Mutating a minibinder against human BTBD19

The target was human BTB/POZ domain-containing protein 19 (BTBD19). Its binding site combined an exposed strand with neighbouring helices and loops, offering backbone hydrogen bonds, hydrophobic patches and charged side chains.

Target sequence: MEPLGLVVHGKAEPFSAALRSLVNNPRYSDVCFVVGQERQEVFAHRCLLACRCNFFQRLLGTEPGPGVPSPVVLSTVPTEAFLAVLEFLYTNSVKLYRHSVLEVLTAAVEYGLEELRELCLQFVVKVLDVDLVCEALQVAVTFGLGQLQERCVAFIEAHSQEALRTRGFLELSAAALLPLLRSDKLCVDEAELVRAARSWARVGAAVLERPVAEVAAPVVKELRLALLAPAELSALEEQNRQEPLIPVEQIVEAWKCHALRRGDEARGAPCRRRRGTLPREHHRFLDLSFK

Starting binder, 81 residues: SKIVFIRIWVWRHSPERIIRYAWEEAREYAEEGYLVWIFIYGGTEEELRRIFEALKELLEKAGLKVRIEIKDGTIWIEARE

Here is the predicted structure of the unmutated complex.
Amino acid sequence: MEPLGLVVHGKAEPFSAALRSLVNNPRYSDVCFVVGQERQEVFAHRCLLACRCNFFQRLLGTEPGPGVPSPVVLSTVPTEAFLAVLEFLYTNSVKLYRHSVLEVLTAAVEYGLEELRELCLQFVVKVLDVDLVCEALQVAVTFGLGQLQERCVAFIEAHSQEALRTRGFLELSAAALLPLLRSDKLCVDEAELVRAARSWARVGAAVLERPVAEVAAPVVKELRLALLAPAELSALEEQNRQEPLIPVEQIVEAWKCHALRRGDEARGAPCRRRRGTLPREHHRFLDLSFK
Amino acid sequence: SKIVFIRIWVWRHSPERIIRYAWEEAREYAEEGYLVWIFIYGGTEEELRRIFEALKELLEKAGLKVRIEIKDGTIWIEARE
């Protein structure tokens, strides 16, 4: 006959506080991380990391090496984000902050911490604003986080002019910029969008050490040049001579749309007005597309 | 067992700088006895293949024991002496 037993529970907060006291604590530590560009030492405990995280189980192996613990270098993760990961692994809880949550999210994805990833995603959505959204979009596109990508795109659609003026916008990859340029819902005039794309391409040209036109090539077809007024298209032509951005053939096609007065929706996205914008006088030949 | 984990964002650097940095870090750490893991994220398929082919050639030529893979928009490198 088996004896009766009862599972009983101690108070969670004192237990969590005791484990939290071991975060970055050299007492009983058997691994030292060298973290970030400043190469800050962070002490940790193999048993806690390995039992909570398959990535660390594989990274650290099953046994410590003989002698003094060998360093583990994590060259680009910020110390604050790494400490947040450790706090979560040790205590199953963590305080998240707007300034660091994208780095914590990145680390959670890299280390395969699904629950922490989901908690970070929920927090990012709650704190999303104009100054964070483009960086969040970049993270979402980089790691295939479809729900975050959709929320970022929707936010930018609602705040288009402000978002396009941010440093985060200028630092987007071409892959992250494409969903924005494909959106019919942007609330920005096409002339302004062309200017934003040129500014983006200039930053990319400096960073990638490539001509502006080469940086812009993956995205320029999404610019809807037929929506430009003839004077705006003429100004673009002059700017393009001085600093090539857009293939001449695309500019020629926009002139053909004006000259032939062909706004047929069957010609695809280049003729379709962004639904967040008001019609302009020169869009009259496009009006049938909306019906 | 020493290990180094390096993260690189493709869109923040020229391909030439990525190749040079990854090469230098892999060689220097491997000569010190580290197992080197480098993850290179983002970029177009063309950009990633250019970087992959250049790094594979350089790392194999250096006499390191190298595994290099490209999957889901990421280049993963494992290097050791």
């Amino acid at each position: 006959m088996e004896p009766l037993g009862l599972v009983v529970h101690g108070k969670a907060e004192p237990f969590s506080a005791a484990l939290r006291s071991l975060v970055n604590n050299p007492r009983y530590s058997d691994v030292c991380f060298v973290v970030g560009q400043e190469r800050q030492e962070v002490f940790a405990h193999r048993c806690l990391l390995a039992c909570r995280c398959n990535f660390f189980q594989r990274l650290l192996g099953t046994e410590p090496g003989p002698g003094v613990p060998s360093p583990v270098v994590l060259s680009t993760v910020p110390t604050e984000a790494f400490l947040a990961v450790l706090e979560f692994l040790y205590t199953n809880s963590v305080k998240l902050y707007r300034h660091s949550v994208l780095e914590v999210l990145t680390a959670a994805v890299e280390y395969g911490l699904e629950e922490l990833r989901e908690l970070c995603l929920q927090f990012v959505v709650k704190v999303l604003d104009v100054d964070l959204v483009c960086e969040a979009l970049q993270v979402a596109v980089t790691f295939g986080l479809g729900q975050l990508q959709e929320r970022c795109v929707a936010f930018i659609e609602a705040h288009s002019q402000e978002a396009l003026r941010t440093r985060g916008f200028l630092e987007l990859s071409a892959a992250a910029l494409l969903p924005l340029l494909r959106s019919d819902k942007l609330c920005v005039d096409e002339a302004e969008l062309v200017r934003a794309a040129r500014s983006w391409a200039r930053v990319g040209a400096a960073v990638l050490e490539r001509p502006v036109a080469e940086v812009a090539a993956p995205v320029v077809k999404e610019l809807r040049l037929a929506l430009l007024a003839p004077a705006e298209l003429s100004a673009l032509e002059e700017q393009n001579r001085q600093e090539p951005l857009i293939p001449v053939e695309q500019i020629v096609e926009a002139w053909k749309c004006h000259a032939l007065r062909r706004g047929d929706e069957a010609r695809g996205a280049p003729c379709r007005r962004r639904r967040g914008t008001l019609p302009r006088e020169h869009h009259r030949f496009l009006d049938l597309s909306f019906k | 067992s020493k290990i180094v984990f390096i993260r690189i964002w493709v869109w923040r650097h020229s391909p030439e700088r990525i190749i040079r940095y990854a090469w230098e870090e892999a060689r220097e750490y491997a000569e010190e006895g580290y197992l080197v893991w480098i993850f290179i994220y983002g970029g177009t398929e063309e950009e990633l293949r250019r970087i992959f082919e250049a790094l594979k050639e350089l790392l194999e030529k250096a006499g390191l024991k190298v595994r290099i893979e490209i999957k889901d928009g990421t280049i993963w490198i494992e290097a050791r002496e």

Every structure and binding outcome described here was computed rather than measured.

In the starting model, the binder's first strand paired with the target's backbone at V73 and S75. Binder R7 formed salt bridges with target E103 and E110, binder W9 and W11 lay against target T142, and the binder's first helix met target E209 and R210. Each mutant was built from, and compared with, the best design so far, called the template.

The first mutant, V10I with L35E and R50E, had lower predicted affinity than the template. Binder loop position 10 lost a faint contact with target L208, while position 35, on the second strand, stayed out of contact. R50E, in the second helix, removed a positive charge near target R210 but made no salt bridge. Binder S14 also stopped resting against target L208 and E209, which may explain the decline. The template was unchanged.

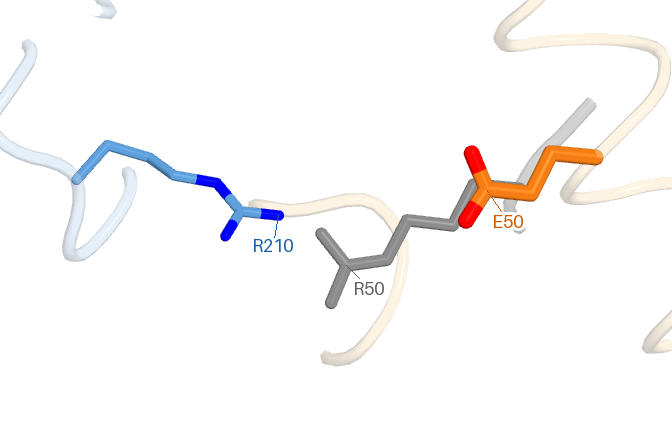
R50E beside target R210, with the old side chain gray, the new one orange and the target blue. In every panel, a dashed line is a polar contact in that particular model; only those that persist from model to model count as bonds in the text.

When V10L and L35E were applied, predicted binding went up slightly, and this mutant became the template. Neither new side chain made a lasting contact with the target, and the faint touch on target L208 was lost again, so the contacts did not explain the gain.

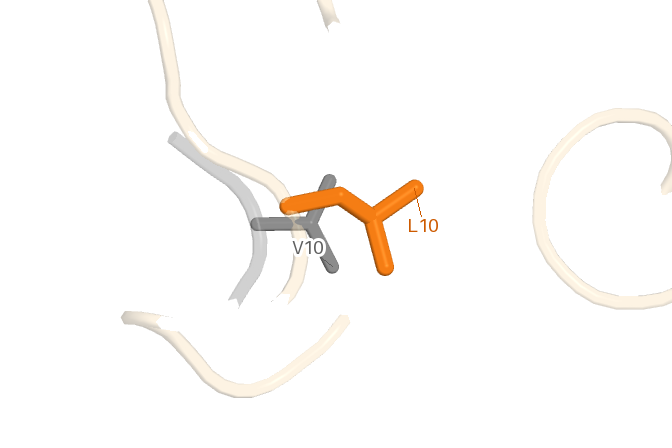
V10L, with no target residue near enough to draw.

With L10A, W11Y and E24K, the modelled interaction was essentially undisturbed. In the binder's loop, the smaller tyrosine kept tryptophan's contacts with target Q138 and S173 but lost T142. Binder positions 10 and 24 stayed off the target. Another aromatic ring thus seemed tolerable at position 11, though none of these mutations was kept.

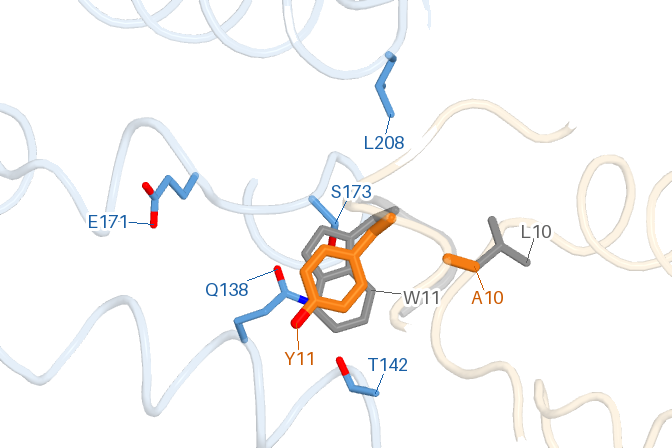
W11Y and L10A with target Q138, T142, E171, S173 and L208.

The next change combined L10A, S14D and F39R, and the predicted hold was neither tighter nor looser. Binder loop position 14 traded packing against target L208 for a salt bridge with target R210. On the second strand, the new arginine reached the backbone of target E110, where phenylalanine had made no stable contact, while A10 made none. Gains may have been offset by losses, including binder R7's hydrogen bond to the backbone of target T76. The template stayed.

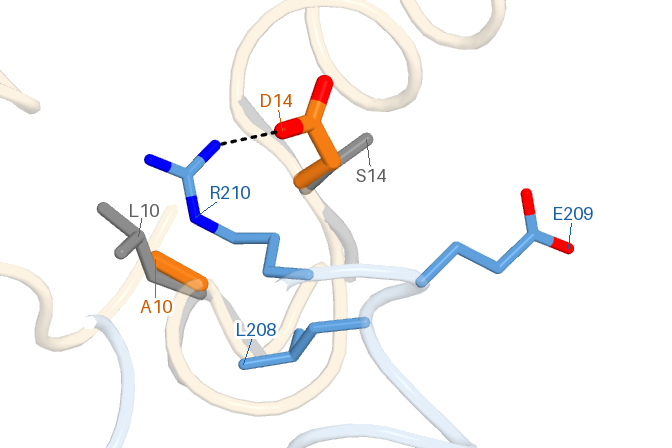
S14D and L10A with target L208, E209 and R210.

Incorporating L10A, E35R, E47M and K65E boosted predicted affinity, and all four entered the template. None of these positions had steadily touched the target in the previous template. Now binder A10 and M47 grazed target L208 and binder R35 grazed target L59, while E65 remained apart. Replacing glutamates near hydrophobic leucines may have helped, but the contacts were light and no single mutation could be credited.

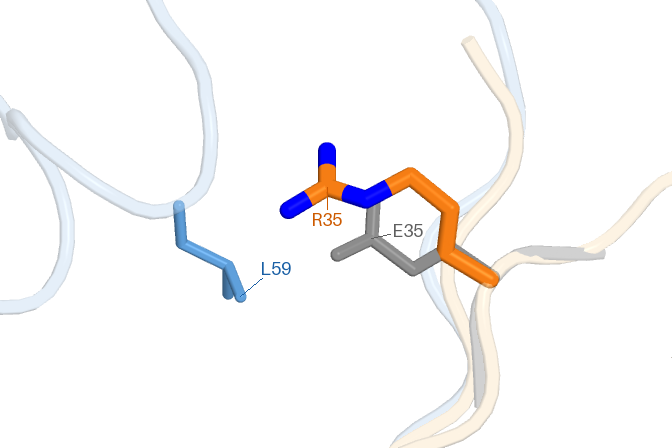
E35R beside target L59.

Taken as a pair, R50E and R67E were predicted to bind about as tightly as the template and were not kept. Binder position 50 again shed its like-charge approach to target R210 without gaining a partner, and position 67, on the third strand, remained off the interface. Any relief may have been balanced by binder Y29 and Y34 losing contacts with target R39 and V73, respectively.

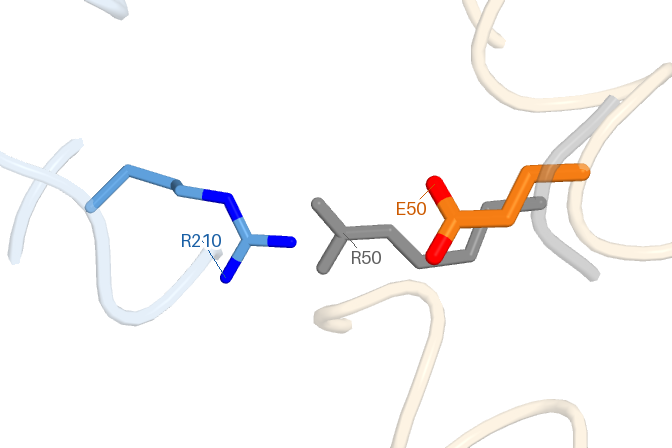
R50E beside target R210.

The mutant carrying F5Y and R12K had similar predicted affinity to the template, which was retained. On the binder's first strand, tyrosine preserved the backbone pairing and the contact with target L74, and added packing against target F55 and E110 and a hydrogen bond to E110. Binder K12 brushed target V207, as arginine had. A new hydrogen bond can bring little net benefit, since its partners must first give up water.

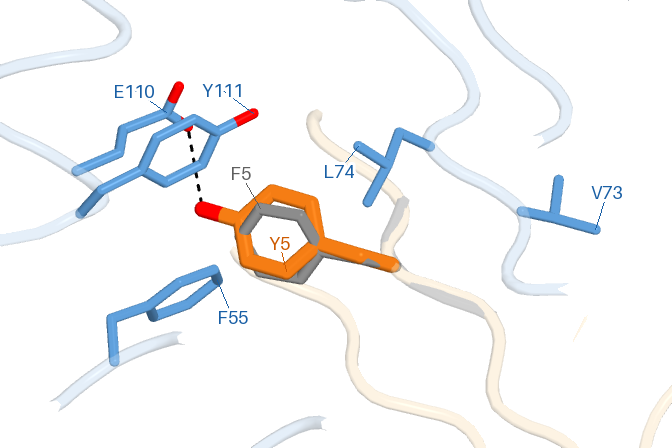
F5Y with target F55, V73, L74, E110 and Y111.

When S1D and I3F were applied, predicted binding stayed flat, and neither was adopted. The binder's first residue only skimmed the target loop around S70 in either form. F3 kept isoleucine's contacts with target L59 and V73, adding packing on V72 and a backbone hydrogen bond to P71. This strand position appeared to accept either hydrophobic side chain.

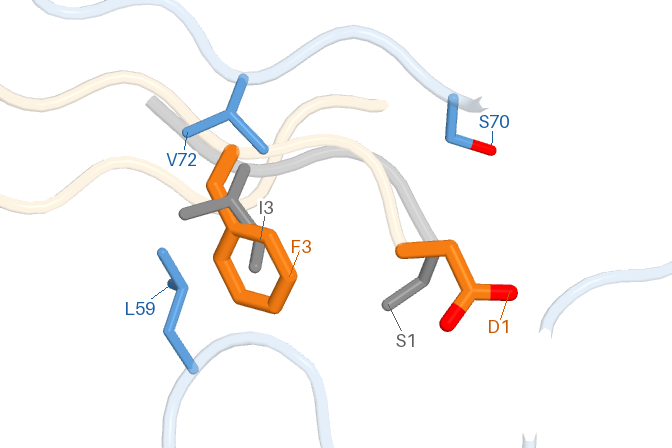
I3F and S1D with target L59, S70 and V72.

Due to R12F, the modelled interaction was severely undermined, and the mutant was dropped. The binder's loop arginine had lightly touched target V207, whereas phenylalanine lay against target E171, a charged and unpromising partner for a hydrophobic ring. Binder S14 also lost its contacts with target L208 and E209, suggesting that the mutation had shifted the loop.

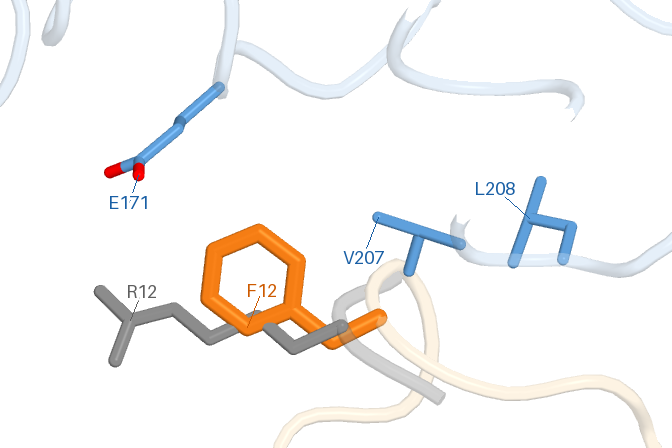
R12F with target E171, V207 and L208.

The next change was K2T, and the predicted hold became slightly tighter. At the start of the binder's first strand, lysine had only grazed target P71, while threonine settled against target S70 and V72. Threonine's branched side chain favors strands and may have steadied this end. Binder R7 and Y34 also gained hydrogen bonds to target T76 and P71, respectively. K2T joined the template.

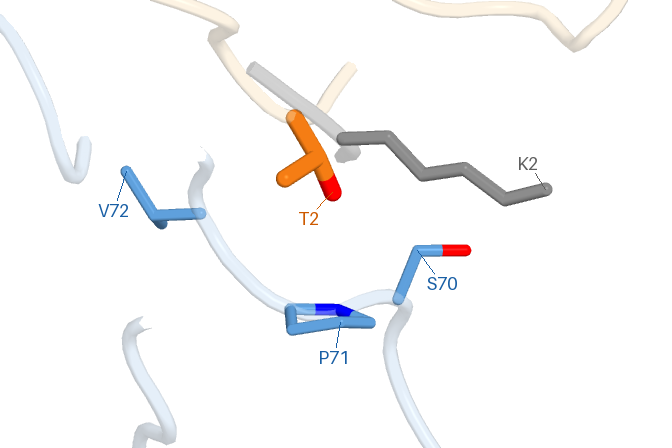
K2T with target S70, P71 and V72.

Incorporating V4M and W11Q sharply reduced predicted affinity, and both were discarded. Methionine still lay on target V73, as valine had, but its binder neighbours I3 and F5 lost backbone hydrogen bonds to target V73 and S75. Glutamine kept the contact with target S173 and lost tryptophan's coverage of Q138 and T142. Weaker strand pairing, the missing ring or both could have been responsible.

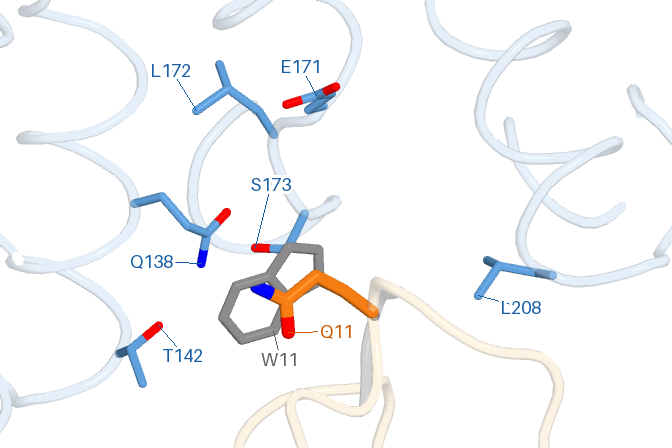
W11Q with target Q138, T142, E171, L172, S173 and L208.

Taken together, F39R, E46D and W76Y were predicted to bind slightly more tightly, and they entered the template. Unlike phenylalanine, binder R39 donated a hydrogen bond to the backbone of target E110, despite lying near positively charged target R58. Binder positions 46 and 76 made no stable contact before or after. Binder T2 gained a hydrogen bond to target S70, and binder W37 met target R58. F39R had earlier appeared in a neutral combination, so its own contribution remained uncertain.

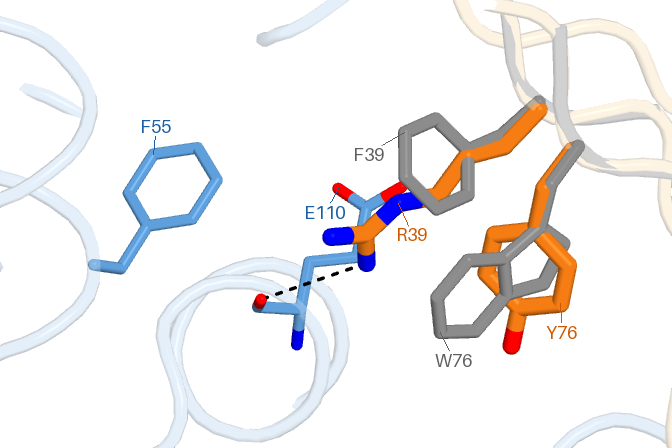
F39R and W76Y with target F55 and E110.

The R12L mutant had similar predicted affinity and was not kept. Leucine retained arginine's light touch on target V207 and also brushed E171 and L208, while binder W11 lost contact with target T142. Losing the positive charge was therefore unlikely to explain the R12F result by itself, and the ring's bulk or shape seemed a likelier cause.

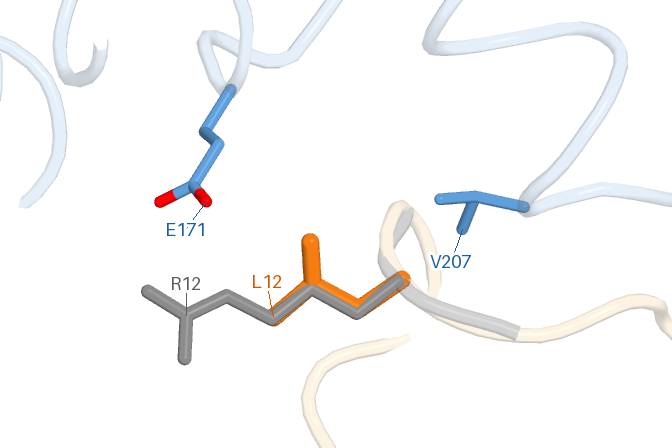
R12L with target E171 and V207.

When R7W was applied, predicted binding went down steeply, and the template stayed. On the binder's first strand, arginine had contacted target T76 and formed salt bridges with target E103 and E110, which neutral tryptophan could not reproduce. The binder docked differently, with W7 against target F55, L59 and L74 and paired with the V73 backbone. Arginine had probably helped to fix the strand's position.

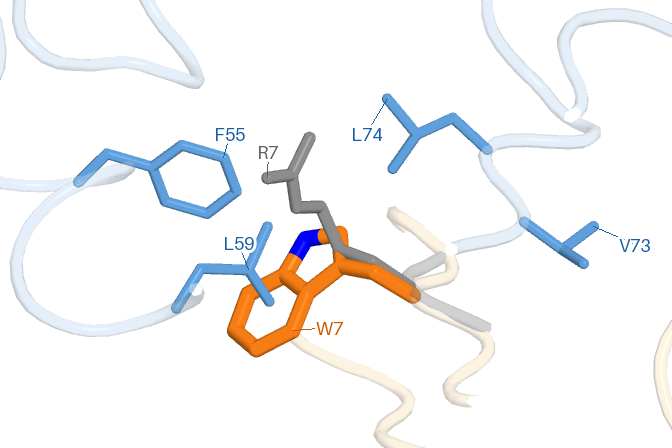
R7W, with the old binder overlaid on the new pose, beside target F55, L59, V73 and L74.

The best design overall was the twelfth mutant, predicted to bind far better than the starting binder. Relative to the start, it carried K2T, V10A, L35R, F39R, E46D, E47M, K65E and W76Y.

Final sequence: STIVFIRIWAWRHSPERIIRYAWEEAREYAEEGYRVWIRIYGGTEDMLRRIFEALKELLEKAGLEVRIEIKDGTIYIEARE

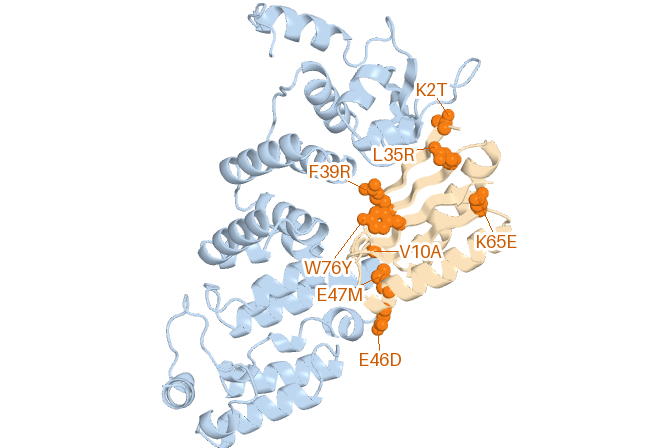
The final complex, with the target pale blue, the binder pale orange and side chains that differ from the start as orange spheres.

The predictions favored a binder whose first strand paired with target V73 and S75, with threonine at position 2, hydrophobic or aromatic side chains at 3 to 5, and arginine at 7 facing target E103 and E110. Aromatic residues supplied much of the remaining interface: binder W9, W11 and Y41 around target T142, binder W37 over target F55 and L59, and binder Y29 and Y34 on target V73. Binder S14, E16 and R17 provided polar and charged partners for target E209 and R210, while A10, R35, R39 and M47 were favored only as parts of combinations.

The models disfavored tryptophan at binder position 7, phenylalanine at 12, and methionine at 4 combined with glutamine at 11. Added contacts often brought no predicted gain, whereas the largest declines accompanied disruption of existing salt bridges, strand pairing or loop contacts.